The surface this binder covers on its target, a PRD domain-containing protein from Enterobacterales, is made of helices and adjoining loops, with nonpolar side chains lying among polar and acidic ones. The binder is a 77-residue minibinder that meets it with two helices.

Target sequence: MSKSVVIFKMSENNLDINEVTQELLEVISSWLKQENCYTTDVQQQMLESHLRAMVARAKTGEALPEVDISLFDEISTHSIALSQRVVDTLPGLAPEETFLLSVHFEVIRSND

Starting binder sequence: MTRKEKKEALKKEARELLRGFMEALNRAVEGGRIAMATGDPDAWRQFRENFNLALKIMDDLYKVLYEIQINSELLAQ

All structures here, and all gains and losses in binding, are computed rather than measured. Mutations are always in the binder, and each variant is built on and compared with the working design, the best so far.

## Y66W

The binder's Tyr66 only grazes the target's Pro65. How does Y66W stack up against the starting design on predicted binding?

Far ahead, and it becomes the working design. Tryptophan lies against the target's Ala63, Leu64 and Pro65, its larger ring system probably covering more of this loop.

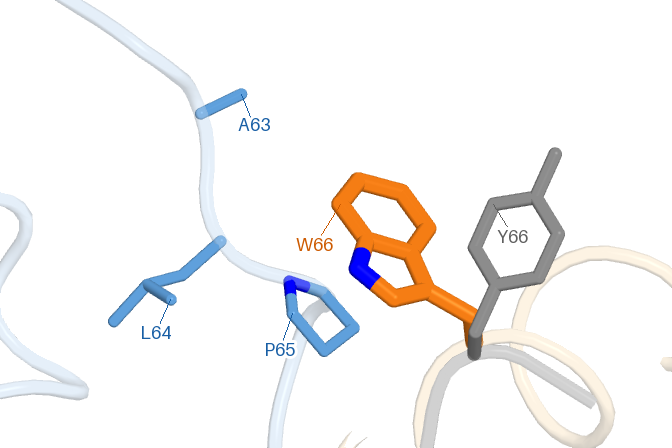
Y66W beside the target's Ala63, Leu64 and Pro65, with the old side chain gray, the new one orange and target residues blue. Dashes in these pictures mark polar contacts in a single prediction; the text goes by what most predictions agree on, which may be fewer bonds.

## L65Q

Next door, the binder's Leu65 rests on the target's Pro65. Is L65Q expected to bind worse?

Yes, far worse. Glutamine cannot be placed reliably, so its contacts are unknown, but a polar amide probably suits the proline ring poorly.

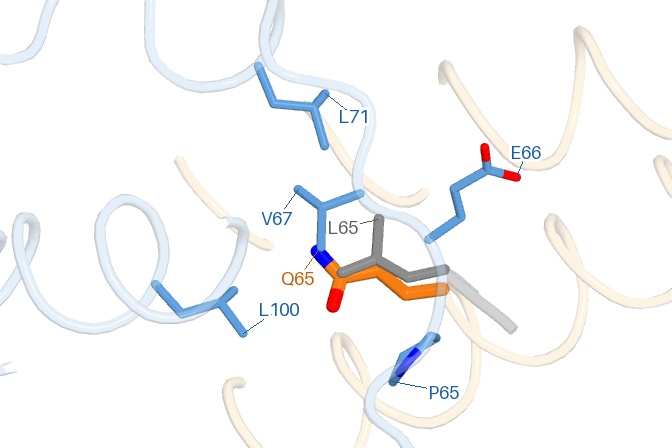
L65Q with the target's Pro65, Val67, Leu71 and Leu100.

## M22F+V29L

On the binder's first helix, Met22 touches the target's Ile75, Val103, Glu106 and Val107, while Val29 touches its Thr40, Val42 and Gln43. Is M22F+V29L a weaker or stronger partner?

Much weaker, the prediction says, and no dependable bound structure emerges. Both replacements are bulkier and may crowd the interface, though neither can be blamed alone.

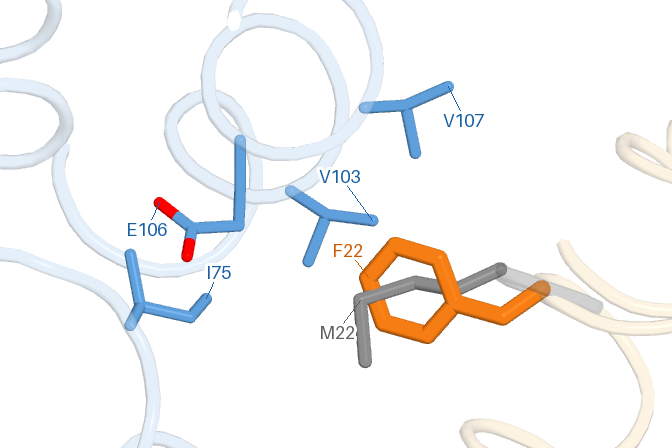
M22F with the target's Ile75, Val103, Glu106 and Val107.

## F47Y

Phe47, on the binder's second helix, leans on the target's Val42. Does F47Y reduce binding?

No, predicted binding increases, and the mutation is kept. Tyrosine retains that contact and adds a hydrogen bond to the target's Gln45. It may fit this partly polar spot better, though the bond need not be the reason.

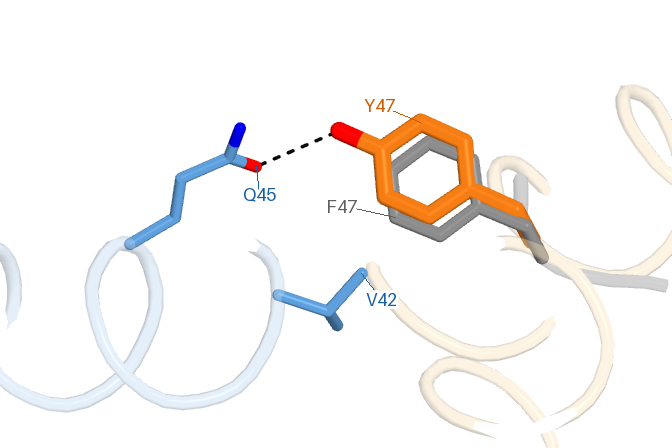
F47Y with the target's Val42 and Gln45.

## F21V

The binder's Phe21 reaches from the first helix to the target's Met46, Val103 and His104. Imagine the working design with only F21V changed: how would its affinity compare?

It is predicted to be far lower. Valine merely brushes the target's Val103, and neighbouring contacts rearrange. It seems too short to span the space the ring fills.

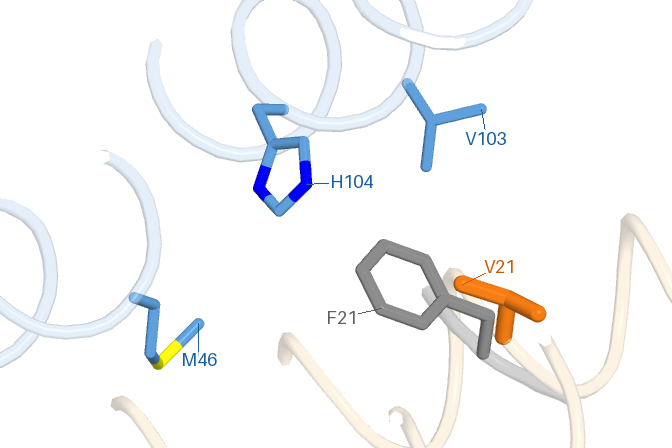
F21V with the target's Met46, Val103 and His104.

## F51Y

On the binder's second helix, Phe51 sits against the target's Val42, Gln45 and Met46. Where does F51Y stand against the working design?

Behind it in computed binding. Tyrosine keeps the target's Gln45 and Met46 but loses Val42, perhaps because accommodating the hydroxyl shifts the ring.

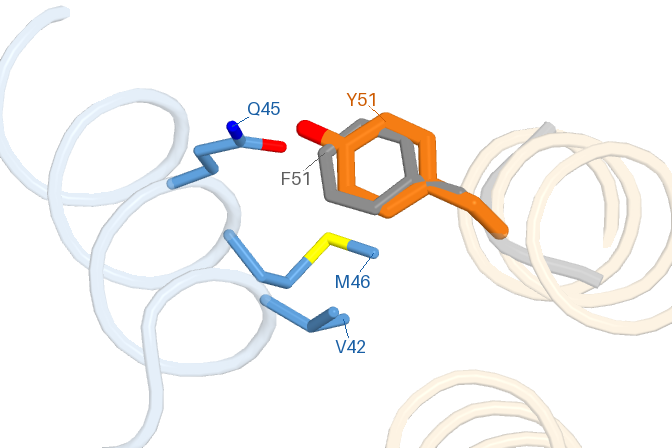
F51Y with the target's Val42, Gln45 and Met46.

## S72T

Ser72, late in the binder's second helix, makes no lasting contact with the target. Is S72T going to bind worse?

No, about equally by prediction, and serine stays. Threonine has no regular partner either, which probably explains the indifference.

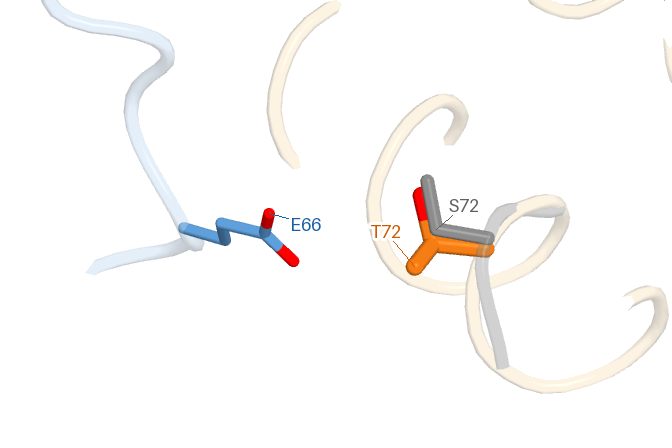
S72T with the target's Glu66.

## L18M

The binder's Leu18, on the first helix, nestles among the target's Leu71, Phe72 and Val103. Does L18M make a weaker or stronger partner?

Weaker, as modelled. Methionine loses the target's Leu71, although the binder's Met22 picks up the target's Glu106. A branched side chain may fill this nonpolar patch better than a flexible, unbranched one.

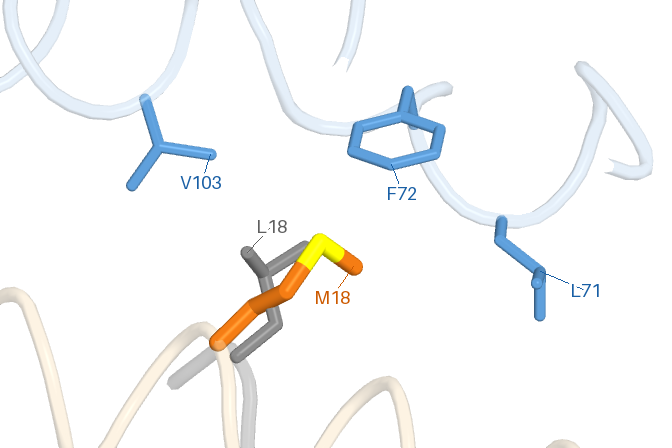
L18M with the target's Leu71, Phe72 and Val103.

## N26L

Asn26, on the binder's first helix, skims the target's Val107 and Ser110. Does N26L reduce predicted binding?

Yes, sharply. Leucine settles on the target's Val107, but the binder's Arg15 loses its hydrogen bond to the backbone of target Ser70, and binder Met22 and Phe51 leave target Ile75 and Val42, respectively. The new contact may come at the price of shifting the binder.

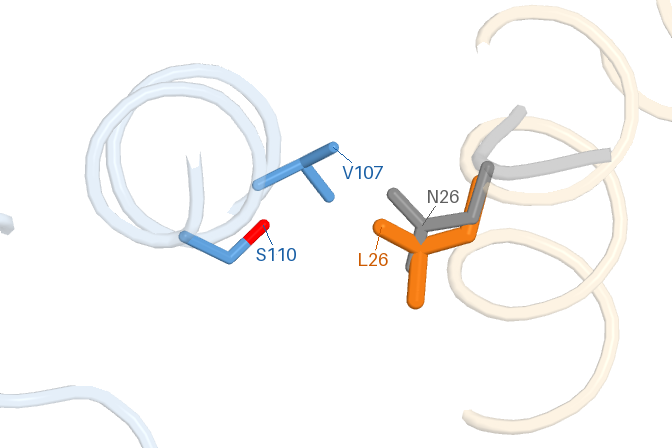
N26L with the target's Val107 and Ser110.

## L18I+Y62I

The binder's Leu18 meets the target's Leu71, Phe72 and Val103, and its second-helix Tyr62 meets the target's Leu64 and Leu100. Picture L18I+Y62I: how would its affinity compare?

It is computed to be higher, and both mutations carry forward. Ile18 keeps the target's Leu71 and Phe72, and Ile62 keeps Leu100. Binder Met22, Ala54 and Met58 gain contacts with target Glu106, Met46 and His50, respectively. The helices may seat better, but neither mutation can take sole credit.

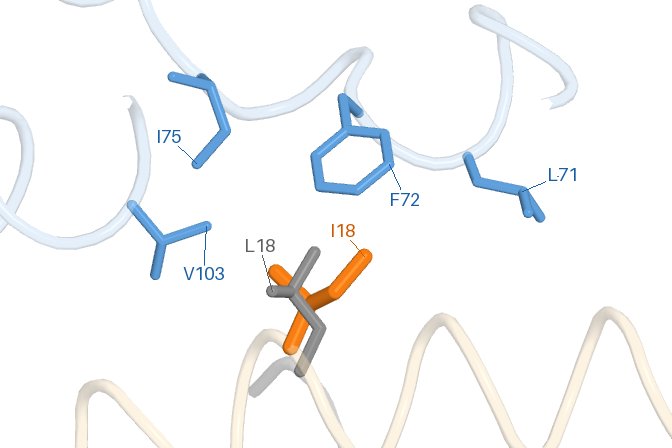
L18I with the target's Leu71, Phe72, Ile75 and Val103.

## Y47M

The binder's Tyr47 touches the target's Val42 and hydrogen-bonds to its Gln45. How does Y47M fare against the working design?

Roughly level in predicted binding, so tyrosine stays. Methionine keeps the Val42 contact without the hydrogen bond, suggesting that the bond is dispensable.

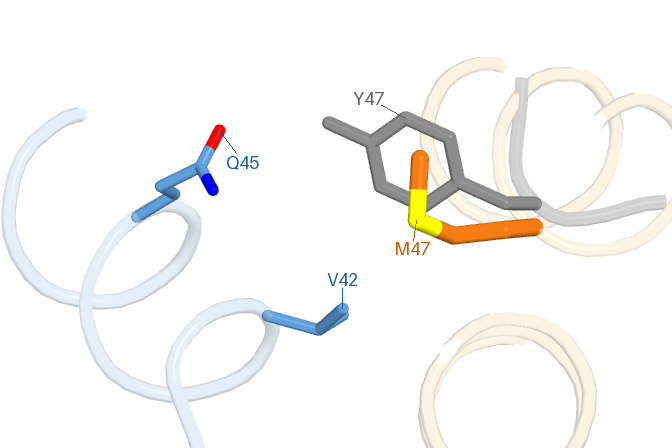
Y47M with the target's Val42 and Gln45.

## L55A

Leu55, midway along the binder's second helix, touches the target's Met46. Should we expect L55A to bind worse?

No, predicted binding is about equal, and leucine remains. Alanine still reaches Met46, while binder Ala54 loses that contact and binder Met58 gains the target's Leu100. Bulk seems unnecessary here.

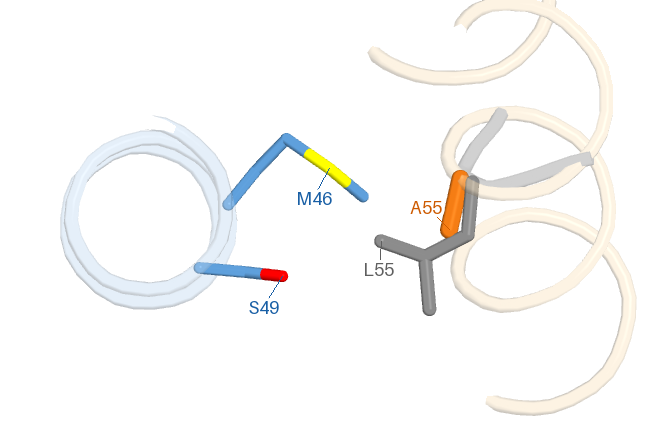
L55A with the target's Met46 and Ser49.

## R19E

Arg19, on the binder's first helix, forms a salt bridge with the target's Glu74. Is R19E a weaker or stronger partner?

Apparently neither, as computed, and arginine stays. Glutamate puts a negative charge close to the acidic Glu74. Water may screen the pair, but the contacts alone do not explain the tolerance.

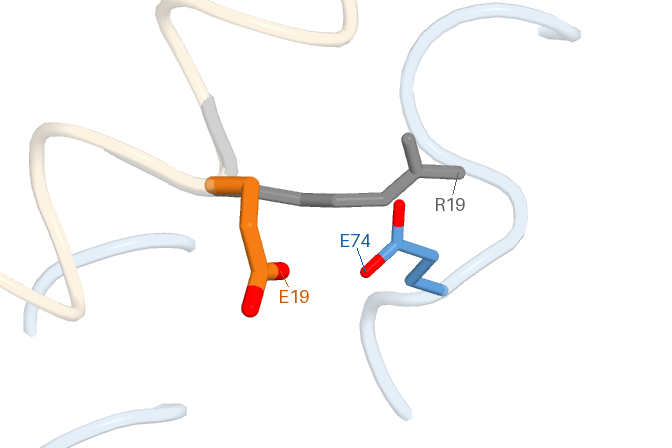
R19E with the target's Glu74.

## L25Y+I62E

The binder's first-helix Leu25 touches the target's Met46 and Val107, and its Ile62 touches the target's Leu100. Does L25Y+I62E reduce binding?

Yes, greatly, in the prediction. Tyr25 contacts the target's Gln43, Met46, His104 and Val107 and hydrogen-bonds to the Gln43 backbone. Glu62 leaves Leu100 and only brushes the target's Leu64 and Pro65, while binder Phe51 loses target Val42. Crowding by tyrosine, a charge beside nonpolar surface, or both could be responsible.

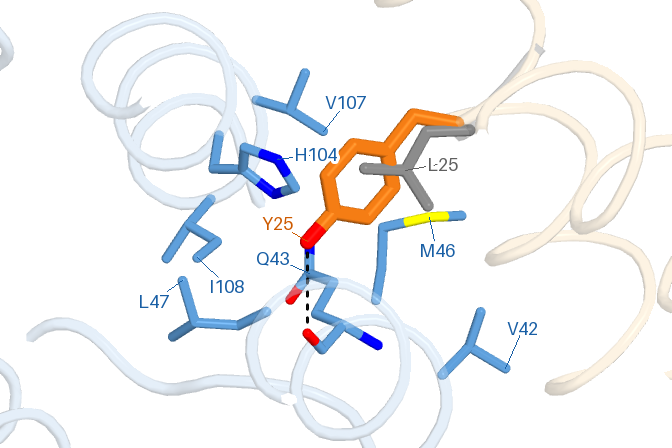
L25Y with the target's Gln43, Met46, His104 and Val107.

## F51I

The binder's Phe51 spans the target's Val42, Gln45 and Met46. Suppose F51I is the only change: what happens to affinity?

Modelled affinity falls. Isoleucine reaches only Val42, and binder Ala54 loses target Met46. Being nonpolar seems insufficient without the ring's reach.

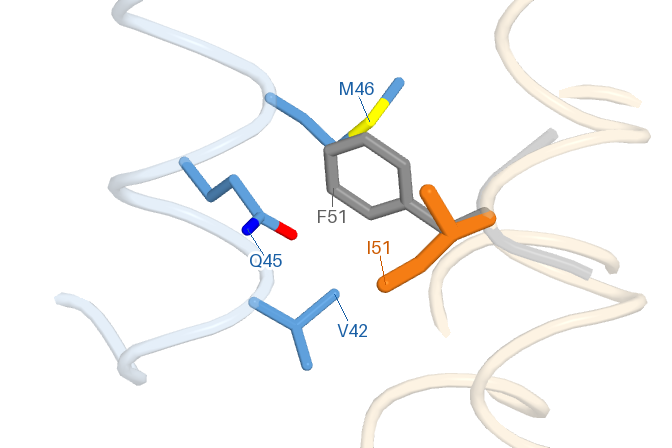
F51I with the target's Val42, Gln45 and Met46.

## F51N

F51N replaces the same ring, over the target's Val42, Gln45 and Met46, with an amide. How does it stack up on predicted binding?

Far behind the working design. Asparagine retains only Met46, and other contacts reshuffle, with binder Phe21 and Ala54 both losing that methionine. A small polar group probably covers this patch poorly.

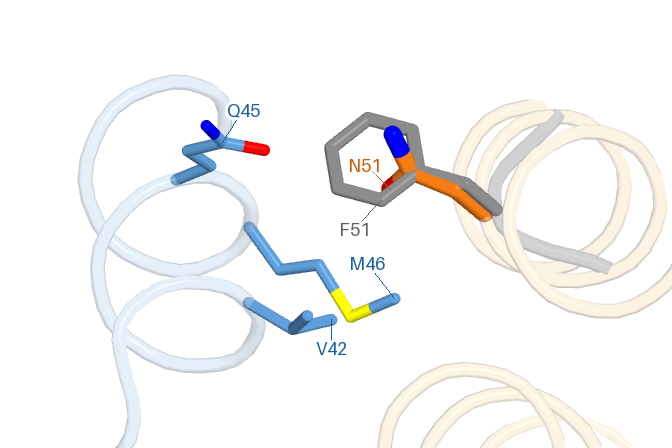
F51N with the target's Val42, Gln45 and Met46.

## N26H

The binder's Asn26 now just grazes the target's Val107. Is N26H going to bind worse?

No, it is predicted to bind about equally, and asparagine stays. Histidine rests on Val107 without disturbing other contacts. Leucine touches the same residue, so its penalty more likely reflects the contacts lost elsewhere.

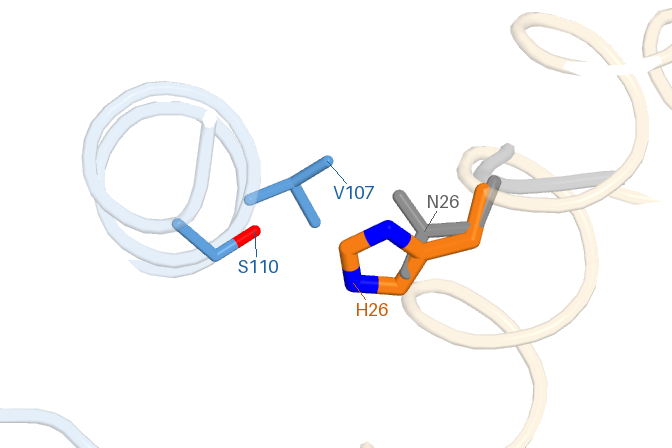
N26H with the target's Val107 and Ser110.

## M58V

Met58, on the binder's second helix, lies against the target's His50. Is M58V a weaker or stronger partner?

Weaker, the computation suggests. Valine still touches His50, but the binder's first helix trades contacts, its Phe21 losing target Met46 and its Leu25 gaining target Val103 and His104. The shorter side chain may change how the binder sits.

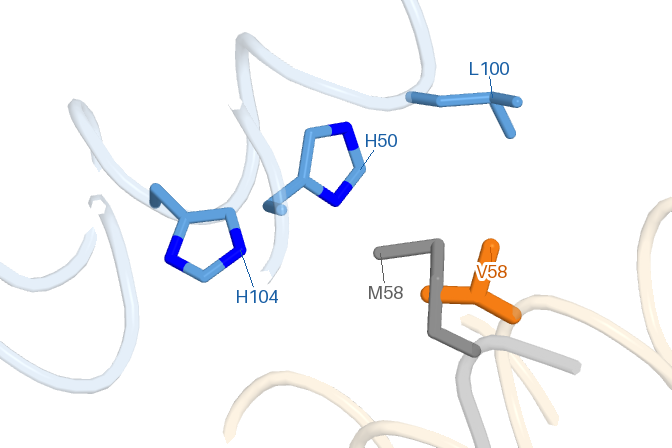
M58V with the target's His50, Leu100 and His104.

## E49D

Glu49, on the binder's second helix, has no persistent partner on the target. Imagine changing only E49D: how would affinity compare?

Predicted affinity is roughly unchanged, and glutamate stays. Aspartate also makes no lasting contact, so the shortening probably matters little.

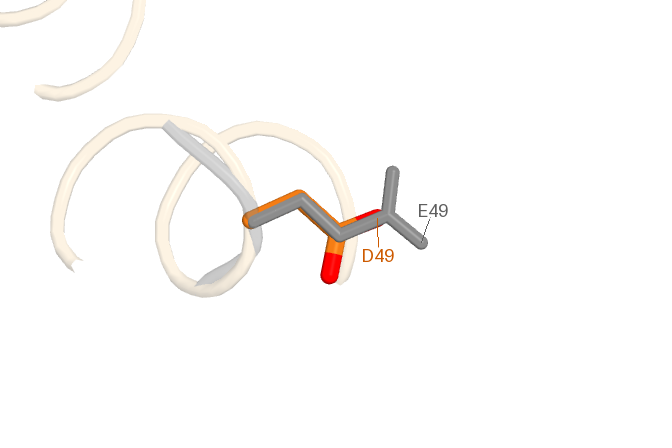
E49D, with no target residue near enough to draw.

## What the predictions favor

The best design overall carries L18I+F47Y+Y62I+Y66W and is predicted to bind far better than the start, with a confidently modelled interface.

Final binder sequence: MTRKEKKEALKKEARELIRGFMEALNRAVEGGRIAMATGDPDAWRQYRENFNLALKIMDDLIKVLWEIQINSELLAQ

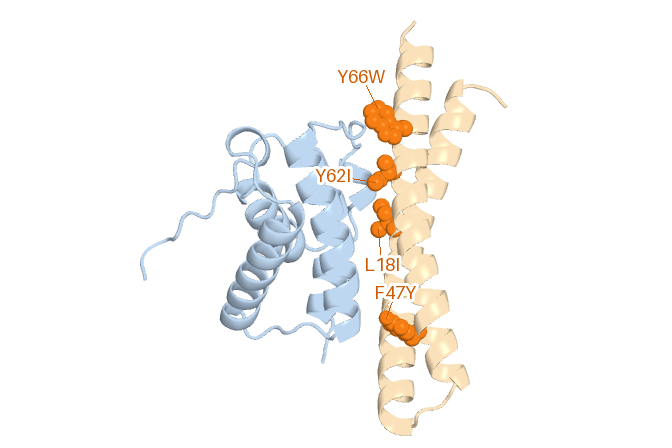
The final complex, with the target pale blue, the binder pale orange and side chains that differ from the start as orange spheres.

The predictions favor a closely fitted, mostly nonpolar binder face. Phenylalanine suits binder positions 21 and 51, around the target's Met46, while tryptophan at 66 and leucine at 65 cover the loop around the target's Pro65. Binder position 18 prefers a branched nonpolar side chain, with isoleucines at 18 and 62 favored as a pair. Methionine does better than valine at 58, and either tyrosine or methionine serves at 47. Binder Met22, Leu25 and Val29 complete the face, though they are changed only in double mutations.

Binder positions 19, 49, 55 and 72 tolerate the replacements tried. The predictions discourage shrinking the central rings, adding polarity at 51 or 65, placing leucine at 26, enlarging 22 and 29 together, and combining tyrosine at 25 with glutamate at 62.